Redesigning a small helical binder for an FCP1 homology domain protein

The target is an FCP1 homology domain-containing protein from unclassified Bacillota, possibly shown here as just one domain of the full protein.

Target sequence: MINNIIFLDIDGVLNSDKYFSSIEDKEDTYTDPVAKLLLDIDMTKVKLLLKVVRISHAKIVISSTWRRMKLYPSIKEALINIGLPIVGETPFLEGQRGEEIRAYLADNQVDNFCIIDDEVFKDYQELEDNLIKTNFYQDGLTKEHANEVVKRLSK

Starting binder, 64 residues: MKLSEAERAYAQYKQAFREFSSSDDPEVRERLFRALLRLAEENGGGAFLKRFARQLWLDYQASR

Predicted complex (target, then binder):
């Protein structure tokens, strides 16, 4: 079995400044903090990612700072229930994103991978070749980014 | 808020959130949380700063 992995950031990928502006005037009435936090995830981007993982037979590893939240296990479960194939998280190495991704790659079977992130970390180095960089101030994850992920994972 | 100011504020908030997430000490987390709230207030509370401050608040409450 070929193991295709998407290392996924959340802020600036599954949301954006445009998305936050679009929901700015909406008052939520939720009492559940998990439901409140999920409002920060743009479901149109989740739907786009669902297409990518289906086409590429990919699994998702969370690299986002969201994985450090106390509420993260509940957020992870909600995303899995929507259909995202989240299989794990990068280990925490003090927020050194490149080293965290390398550590996952060293301990797990990964045949092909992409990184979806709106930041280019200093310690990415050669990992920049695997980066699909989004832009928080534009649209976060776009169809063009998704098409590029599918292309790179088909190699 | 100007785009360049927003970009700087976003970078500052993301870095501060990484620092908050890297500590398990409740006193350190509370100090960082209050610093992040002040940063959001000082930058005029643009839409994304309010969302990120809210994310931090929800997580801080869950950790208490």
């Amino acid at each position: 079995m070929i193991n295709n992995i998407i290392f996924l950031d959340i802020d600036g990928v599954l949301n954006s400044d445009k998305y936050f502006s679009s929901i700015e005037d909406k008052e939520d009435t939720y009492t559940d903090p998990v439901a409140k936090l999920l409002l920060d995830i743009d479901m149109t981007k989740v739907k786009l990612l669902l297409k990518v993982v289906r086409i590429s037979h990919a699994k998702i590893v969370i690299s986002s700072t969201w994985r450090r939240m106390k509420l993260y296990p509940s957020i992870k479960e909600a995303l899995i229930n929507i259909g995202l194939p989240i299989v794990g998280e990068t280990p925490f190495l003090e927020g050194q994103r490149g080293e965290e991704i390398r550590a996952y790659l060293a301990d797990n079977q990964v045949d092909n991978f992409c990184i979806i992130d709106d930041e280019v970390f200093k310690d990415y180095q050669e990992l920049e070749d695997n980066l699909i960089k989004t832009n928080f101030y534009q649209d976060g994850l776009t169809k063009e980014h998704a098409n590029e992920v599918v292309k790179r994972l088909s190699k | 808020m100007k785009l360049s100011e927003a970009e700087r504020a976003y970078a500052q908030y993301k870095q501060a959130f990484r620092e908050f997430s890297s500590s398990d000490d409740p006193e350190v987390r509370e100090r960082l949380f209050r610093a992040l709230l002040r940063l959001a207030e000082e930058n005029g509370g643009g839409a994304f700063l309010k969302r990120f401050a809210r994310q931090l608040w929800l997580d801080y409450q869950a950790s208490r």

Everything below, structures and binding outcomes alike, is computed by a model that judges the interface; nothing was measured in a lab.

Step 1. Tell me whether R51M affects how the binder binds the target. R51 is on the binder's helix 3, where it packs against the target's F20 and D40 and forms a salt bridge with D40.

Prediction: It seems to, and binding weakens. The reference stays as it was. The model can't place this variant with confidence, so there are no new contacts to read. Methionine has no charge to offer D40, which may be part of the cost.

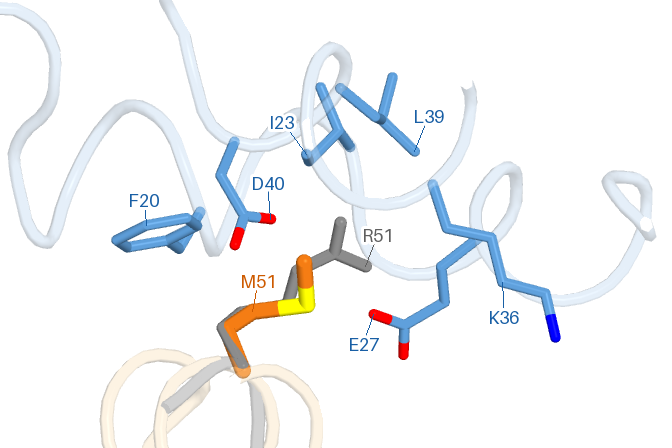
Close-up of R51M, with the old side chain in gray, the new one in orange and target residues F20, I23, E27, K36, L39 and D40 in blue. Throughout, dashed lines are the polar contacts of just the one model drawn; the discussion ignores those that don't recur across predictions.

Step 2. Do G46L and K50R, made together, favour binding or disfavour it? G46 is in the loop before helix 3 and has no steady contact with the target. K50, on helix 3, only grazes the target's E24.

Prediction: They favour it, and both edits join the reference. R50 now forms a salt bridge with E24, while L46 still touches nothing on the target. The new charge pairing is a plausible reason for the gain, but the edits were never separated, so L46 may contribute too.

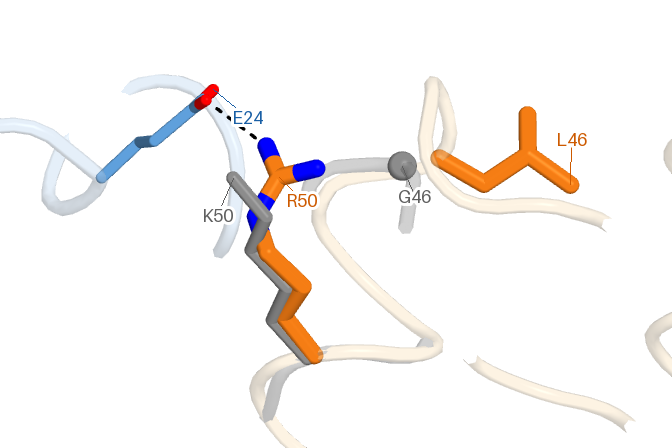
Close-up of K50R and G46L, with target residue E24.

Step 3. Is the binder a worse binder after R51N than the reference is? In the reference, R51 still packs on the target's F20 and D40 and keeps its salt bridge with D40.

Prediction: Yes, it binds much worse, and the reference is unchanged. Again the model offers no reliable pose. Asparagine is shorter than arginine and uncharged, so it probably can't replace either the packing or the charge pairing.

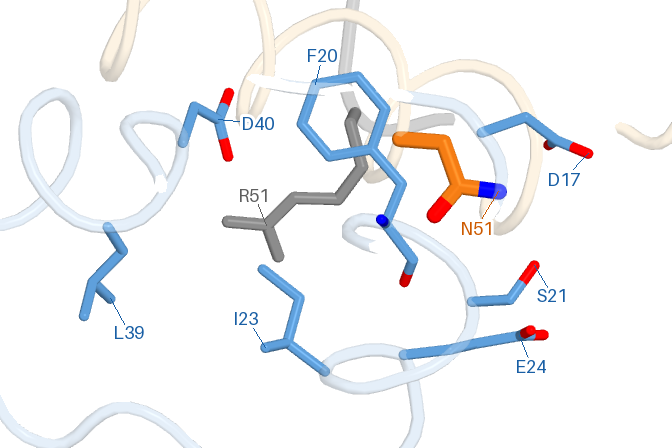
Close-up of R51N, laid onto the earlier design's pose, with target residues D17, F20, S21, I23, E24, L39 and D40.

Step 4. Is Q55R an upgrade? Q55 is one helical turn beyond R51 on helix 3. It packs on the target's L37, D40 and W66 and hydrogen-bonds to D40.

Prediction: Yes, an upgrade, and R55 enters the reference. The arginine forms salt bridges with both D11 and D40 and packs on L37, W66 and M69. Nearby, A47 now touches the target's F20, while R51 loses its packing on D40 but keeps the salt bridge. A positive charge between two acidic residues likely explains the gain.

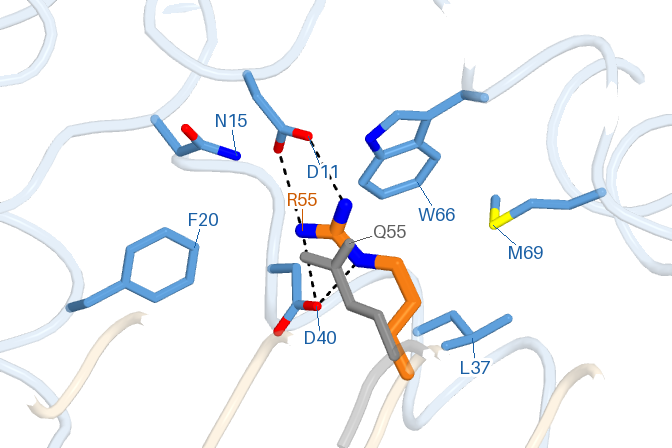
Close-up of Q55R, with target residues D11, N15, F20, L37, D40, W66 and M69.

Step 5. Tell me whether R51Q and F52W, made together, affect how the binder binds the target. R51 packs on the target's F20 and pairs with D40. Its neighbour F52 packs on D11, F20 and F136.

Prediction: They seem to, and binding weakens. Neither edit is kept. Q51 reaches F20 and I23 and hydrogen-bonds to D40, but its salt bridge is gone. W52 holds D11 and F20 and loses F136. Either loss could matter, and this pairing can't say which does.

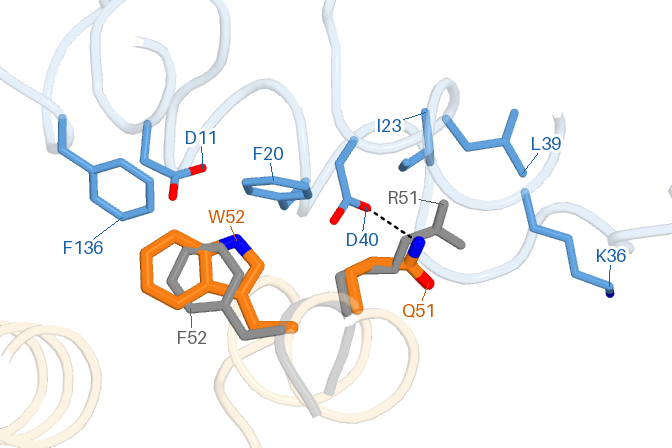
Close-up of R51Q and F52W, with target residues D11, F20, I23, K36, L39, D40 and F136.

Step 6. Does R51I favour binding or disfavour it? The residue being replaced is the same arginine, packed on the target's F20 and paired with D40.

Prediction: It disfavours it, so R51 stays in the reference. I51 still packs on F20 but has no charge for D40. The binder's R54 shifts its salt bridges from D28 to E27 and D40, and A47 lets go of F20. Isoleucine's modest greasy contact probably doesn't repay the lost charge pairing.

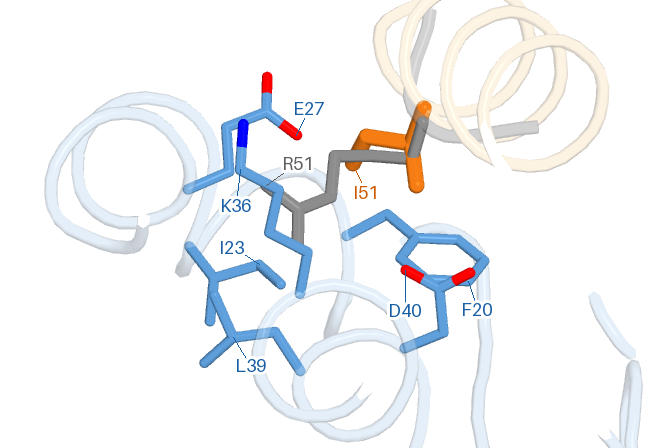
Close-up of R51I, with target residues F20, I23, E27, K36, L39 and D40.

Step 7. Is the binder a worse binder after F17Y and F52T together than the reference is? F17, on helix 1, packs on the target's T65. F52, on helix 3, packs on D11, F20 and F136.

Prediction: Yes, it binds much worse, and the reference stands. Y17 keeps its contact with T65, but T52 has no steady contact at all. Losing an aromatic ring beside F20 and F136 is the more visible damage, though the two edits were not tested apart.

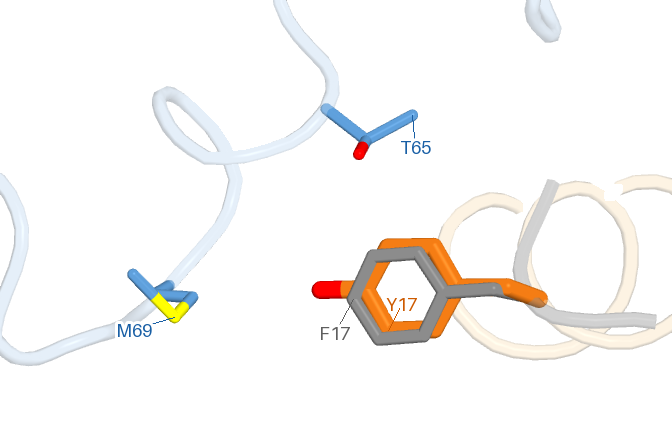
Close-up of F17Y, with target residues T65 and M69.

Step 8. Is F17L an upgrade? This changes position 17 alone, where the phenylalanine packs on the target's T65.

Prediction: No, a large downgrade, and F17 remains. L17 only brushes T65. Elsewhere, F52 loses D11 and F136, while the binder's E7 and N43 pick up hydrogen bonds to N135 and Y137. Leucine is smaller than phenylalanine and has no ring, so it likely fills this spot less well.

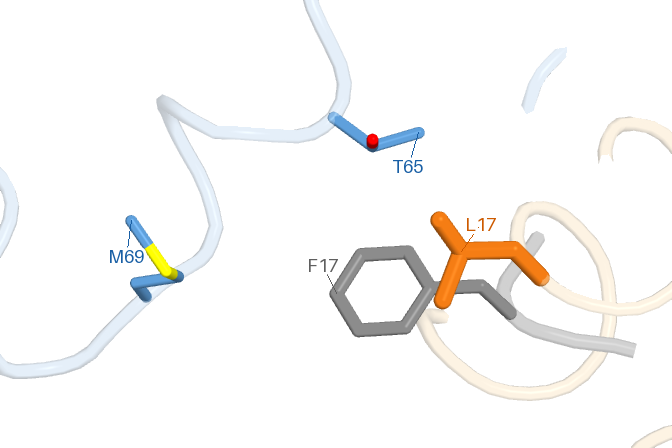
Close-up of F17L, with target residues T65 and M69.

Step 9. Tell me whether R51Y affects how the binder binds the target. R51 still packs on the target's F20 and holds its salt bridge with D40.

Prediction: It seems to, and binding improves by a large margin. Y51 becomes part of the reference. It gives up the salt bridge and packs on F20 and I23. Y13 also gains a hydrogen bond to D11, and F17 now reaches W66, although R18, S22 and R50 each lose a packing contact. A broad aromatic side chain probably suits the greasy pair F20 and I23 well enough to outweigh the lost charge.

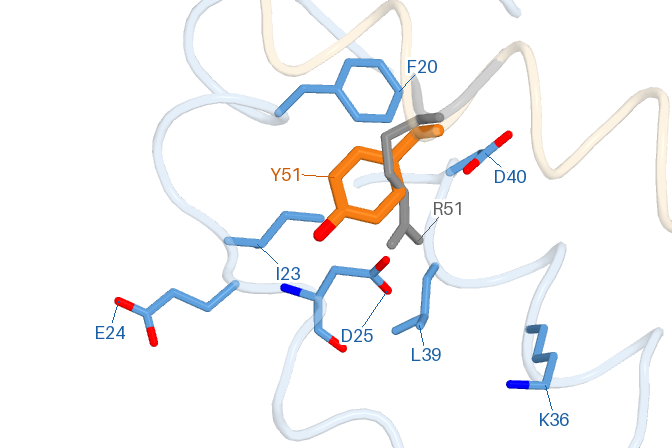
Close-up of R51Y, with target residues F20, I23, E24, D25, K36, L39 and D40.

Step 10. Does L58N favour binding or disfavour it? L58, further along helix 3, packs on the target's P33, K36 and L37.

Prediction: It disfavours it strongly, and L58 stays. N58 has no steady contact, and the whole binder settles into a different pose. Y10 gains contacts with D11 and G12, but Y13 loses D11, K14 loses D118 and F17 loses T65. Asparagine is polar and smaller, a likely poor match for P33 and L37.

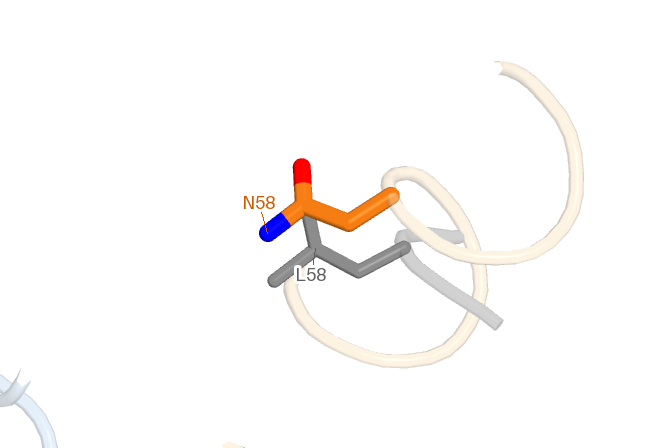
Close-up of L58N, with the old binder laid onto the new pose and no target residue near enough to be drawn.

Step 11. Is the binder a worse binder after F48A than the reference is? F48, near the start of helix 3, packs on the target's D17, F20 and F136.

Prediction: Yes, it binds much worse, and F48 is retained. The model finds no trustworthy pose, so the new contacts are unknown. Alanine is far too small to fill the space of a phenylalanine, which probably leaves F20 and F136 poorly covered.

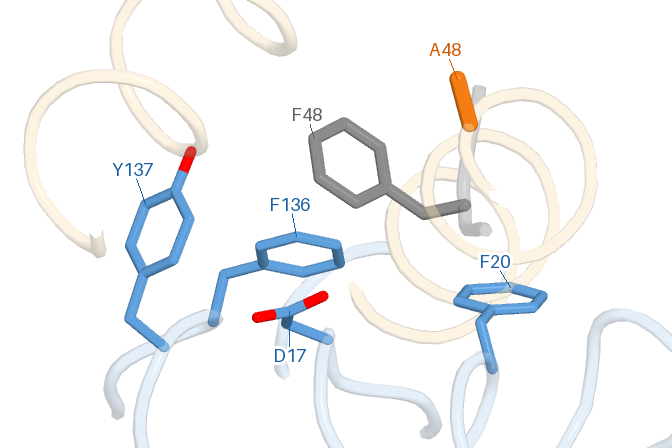
Close-up of F48A, laid onto the earlier design's pose, with target residues D17, F20, F136 and Y137.

Step 12. Is F17D an upgrade? In the current reference, F17 packs on the target's T65, W66 and M69.

Prediction: No, a large downgrade, and the reference doesn't change. D17 of the binder hydrogen-bonds to T65 but loses W66 and M69. K14 gains a salt bridge with D9, while Y13 drops its hydrogen bond to D11. A charged side chain is likely a bad trade for a ring beside W66 and M69.

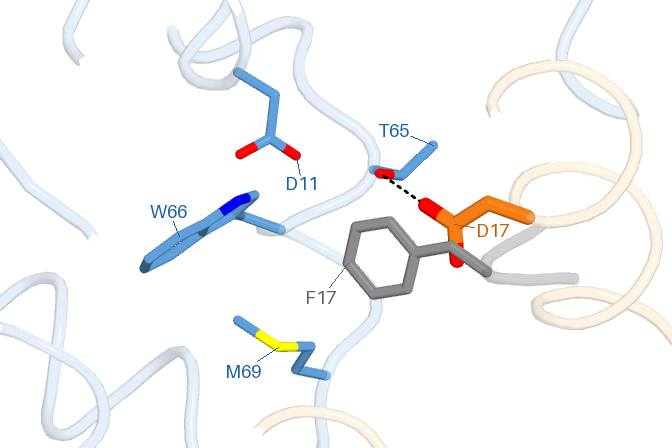
Close-up of F17D, with target residues D11, T65, W66 and M69.

Step 13. Tell me whether F17I affects how the binder binds the target. The starting point is the same F17, packed on the target's T65, W66 and M69.

Prediction: It seems to, and binding weakens. F17 stays in place. I17 keeps T65 but no longer packs on W66 or M69, and S21 gains a backbone hydrogen bond to R68. Isoleucine is greasy but smaller than phenylalanine, which may be why it covers less of the target.

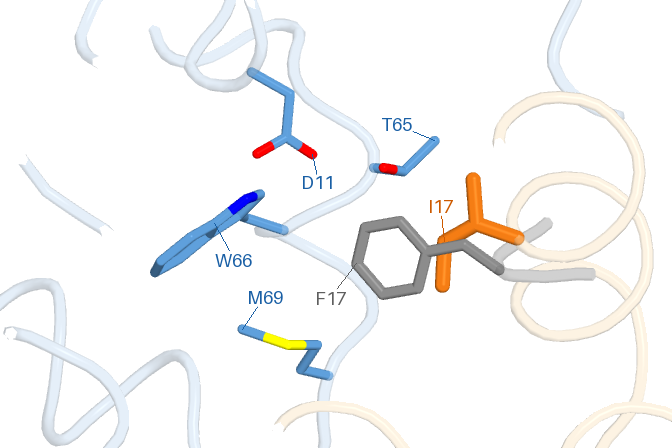
Close-up of F17I, with target residues D11, T65, W66 and M69.

Step 14. Do K14N and L58D, made together, favour binding or disfavour it? K14, on helix 1, forms salt bridges with the target's D118 and E119. L58 packs on P33, K36 and L37.

Prediction: They disfavour it strongly, and neither is adopted. N14 barely reaches E119. D58 forms a salt bridge with K36 but loses its packing on P33 and L37. The binder gives up charge pairing at one site and greasy contact at the other, and the share owed to each is unresolved.

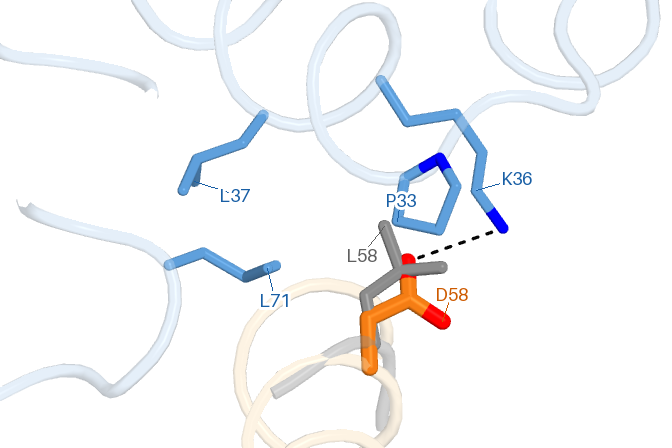
Close-up of L58D, with target residues P33, K36, L37 and L71.

Step 15. Is the binder a worse binder after A6E than the reference is? A6, near the start of helix 1, packs on the target's Y137 and hydrogen-bonds to it through its backbone.

Prediction: No, it binds about the same, and the reference keeps A6. E6 still packs on Y137, but the backbone hydrogen bond is gone and the new negative charge sits near the target's D17. Those changes might be expected to hurt, and the contacts don't show what offsets them.

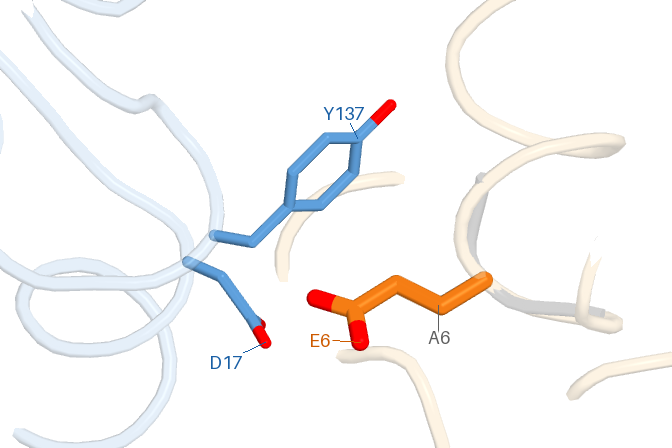
Close-up of A6E, with target residues D17 and Y137.

Step 16. Are F52K and L58F, made together, an upgrade? F52 packs on the target's F20 and F136, and L58 on P33, K36 and L37.

Prediction: No, a large downgrade, and both original residues stay. K52 forms a salt bridge with D11 but leaves F20 and F136. F58 touches the same three residues as the leucine did. Swapping a ring for a charge at 52 looks costly, but a poor fit at 58 can't be ruled out.

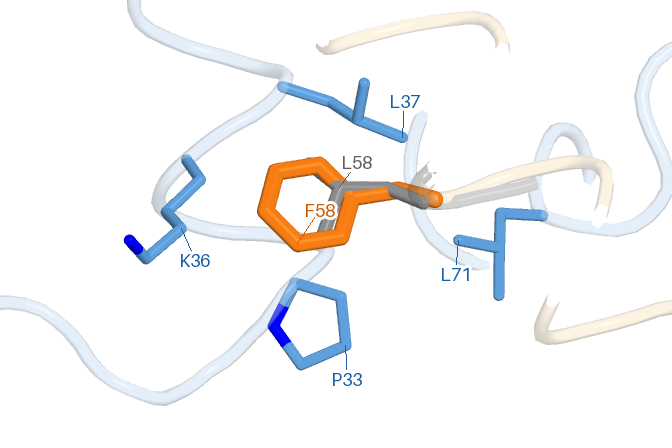
Close-up of L58F, with target residues P33, K36, L37 and L71.

Step 17. Tell me whether Y10W affects how the binder binds the target. Y10, on helix 1, hydrogen-bonds to the target's D118 and packs on F136 and Y137.

Prediction: It seems to, and binding weakens greatly. Y10 stays. W10 keeps all of those contacts and adds D11, while F48 loses D17. The contacts don't account for so large a drop; tryptophan's extra bulk may simply fit poorly here.

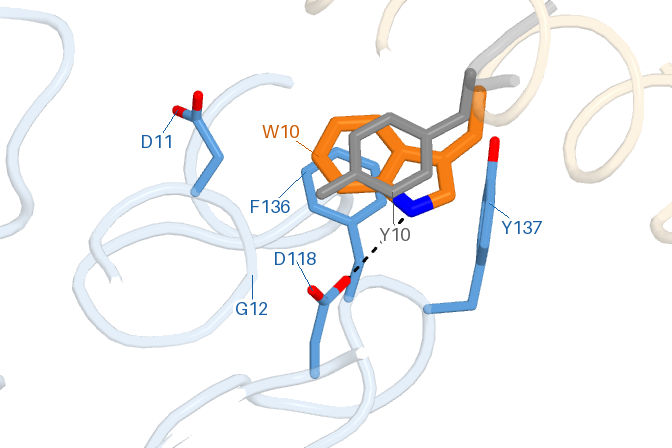
Close-up of Y10W, with target residues D11, G12, D118, F136 and Y137.

The best design overall is therefore the reference from step 9, which carries G46L, K50R, Q55R and R51Y. It is predicted to bind far better than the starting binder.

Final design: MKLSEAERAYAQYKQAFREFSSSDDPEVRERLFRALLRLAEENGGLAFLRYFARRLWLDYQASR

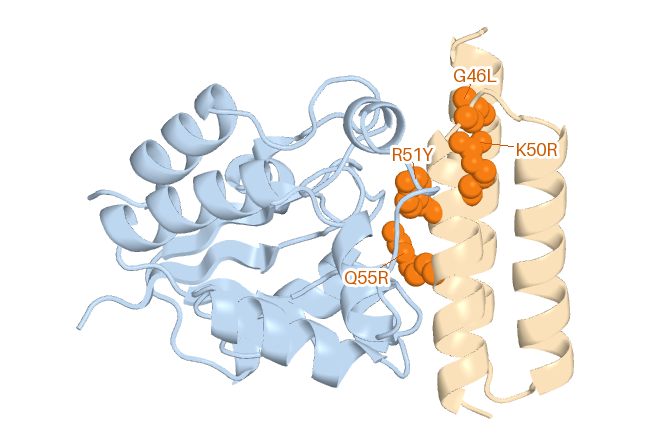
The whole final complex, with the target in pale blue, the binder in pale orange and the side chains that differ from the start shown as orange spheres.

What does this target want from a binder? The predictions favor greasy and aromatic side chains at the centre, with positive charges placed to meet the target's acids.

At position 51, tyrosine against F20 and I23 is the clear favourite. Methionine, asparagine and isoleucine all lose to arginine there, and so does glutamine, though it was tried only alongside F52W. Position 17 wants phenylalanine by T65, W66 and M69: leucine, isoleucine and aspartate each fall short, while tyrosine remains unclear because it came with F52T. Position 48 needs more bulk than alanine, and phenylalanine serves well against F20 and F136. Phenylalanine also looks best at 52, but every alternative there arrived with a second edit.

Position 58 favors leucine over asparagine against P33, K36 and L37. Aspartate and phenylalanine also appear in losing designs, each with a partner edit. At position 10, tyrosine is preferred to tryptophan.

For charge, arginine at 55 is well supported, since it meets both D11 and D40. Arginine at 50 suits E24, with the caveat that it came with G46L. Lysine at 14 pairs with D118 and E119, but its value was never tested alone. Position 6 appears tolerant.

The main thing to avoid is giving up greasy contact for a single polar or charged one. F17D gains a hydrogen bond and still loses badly, and L58D and F52K, each in a paired edit, gain salt bridges in designs that do no better.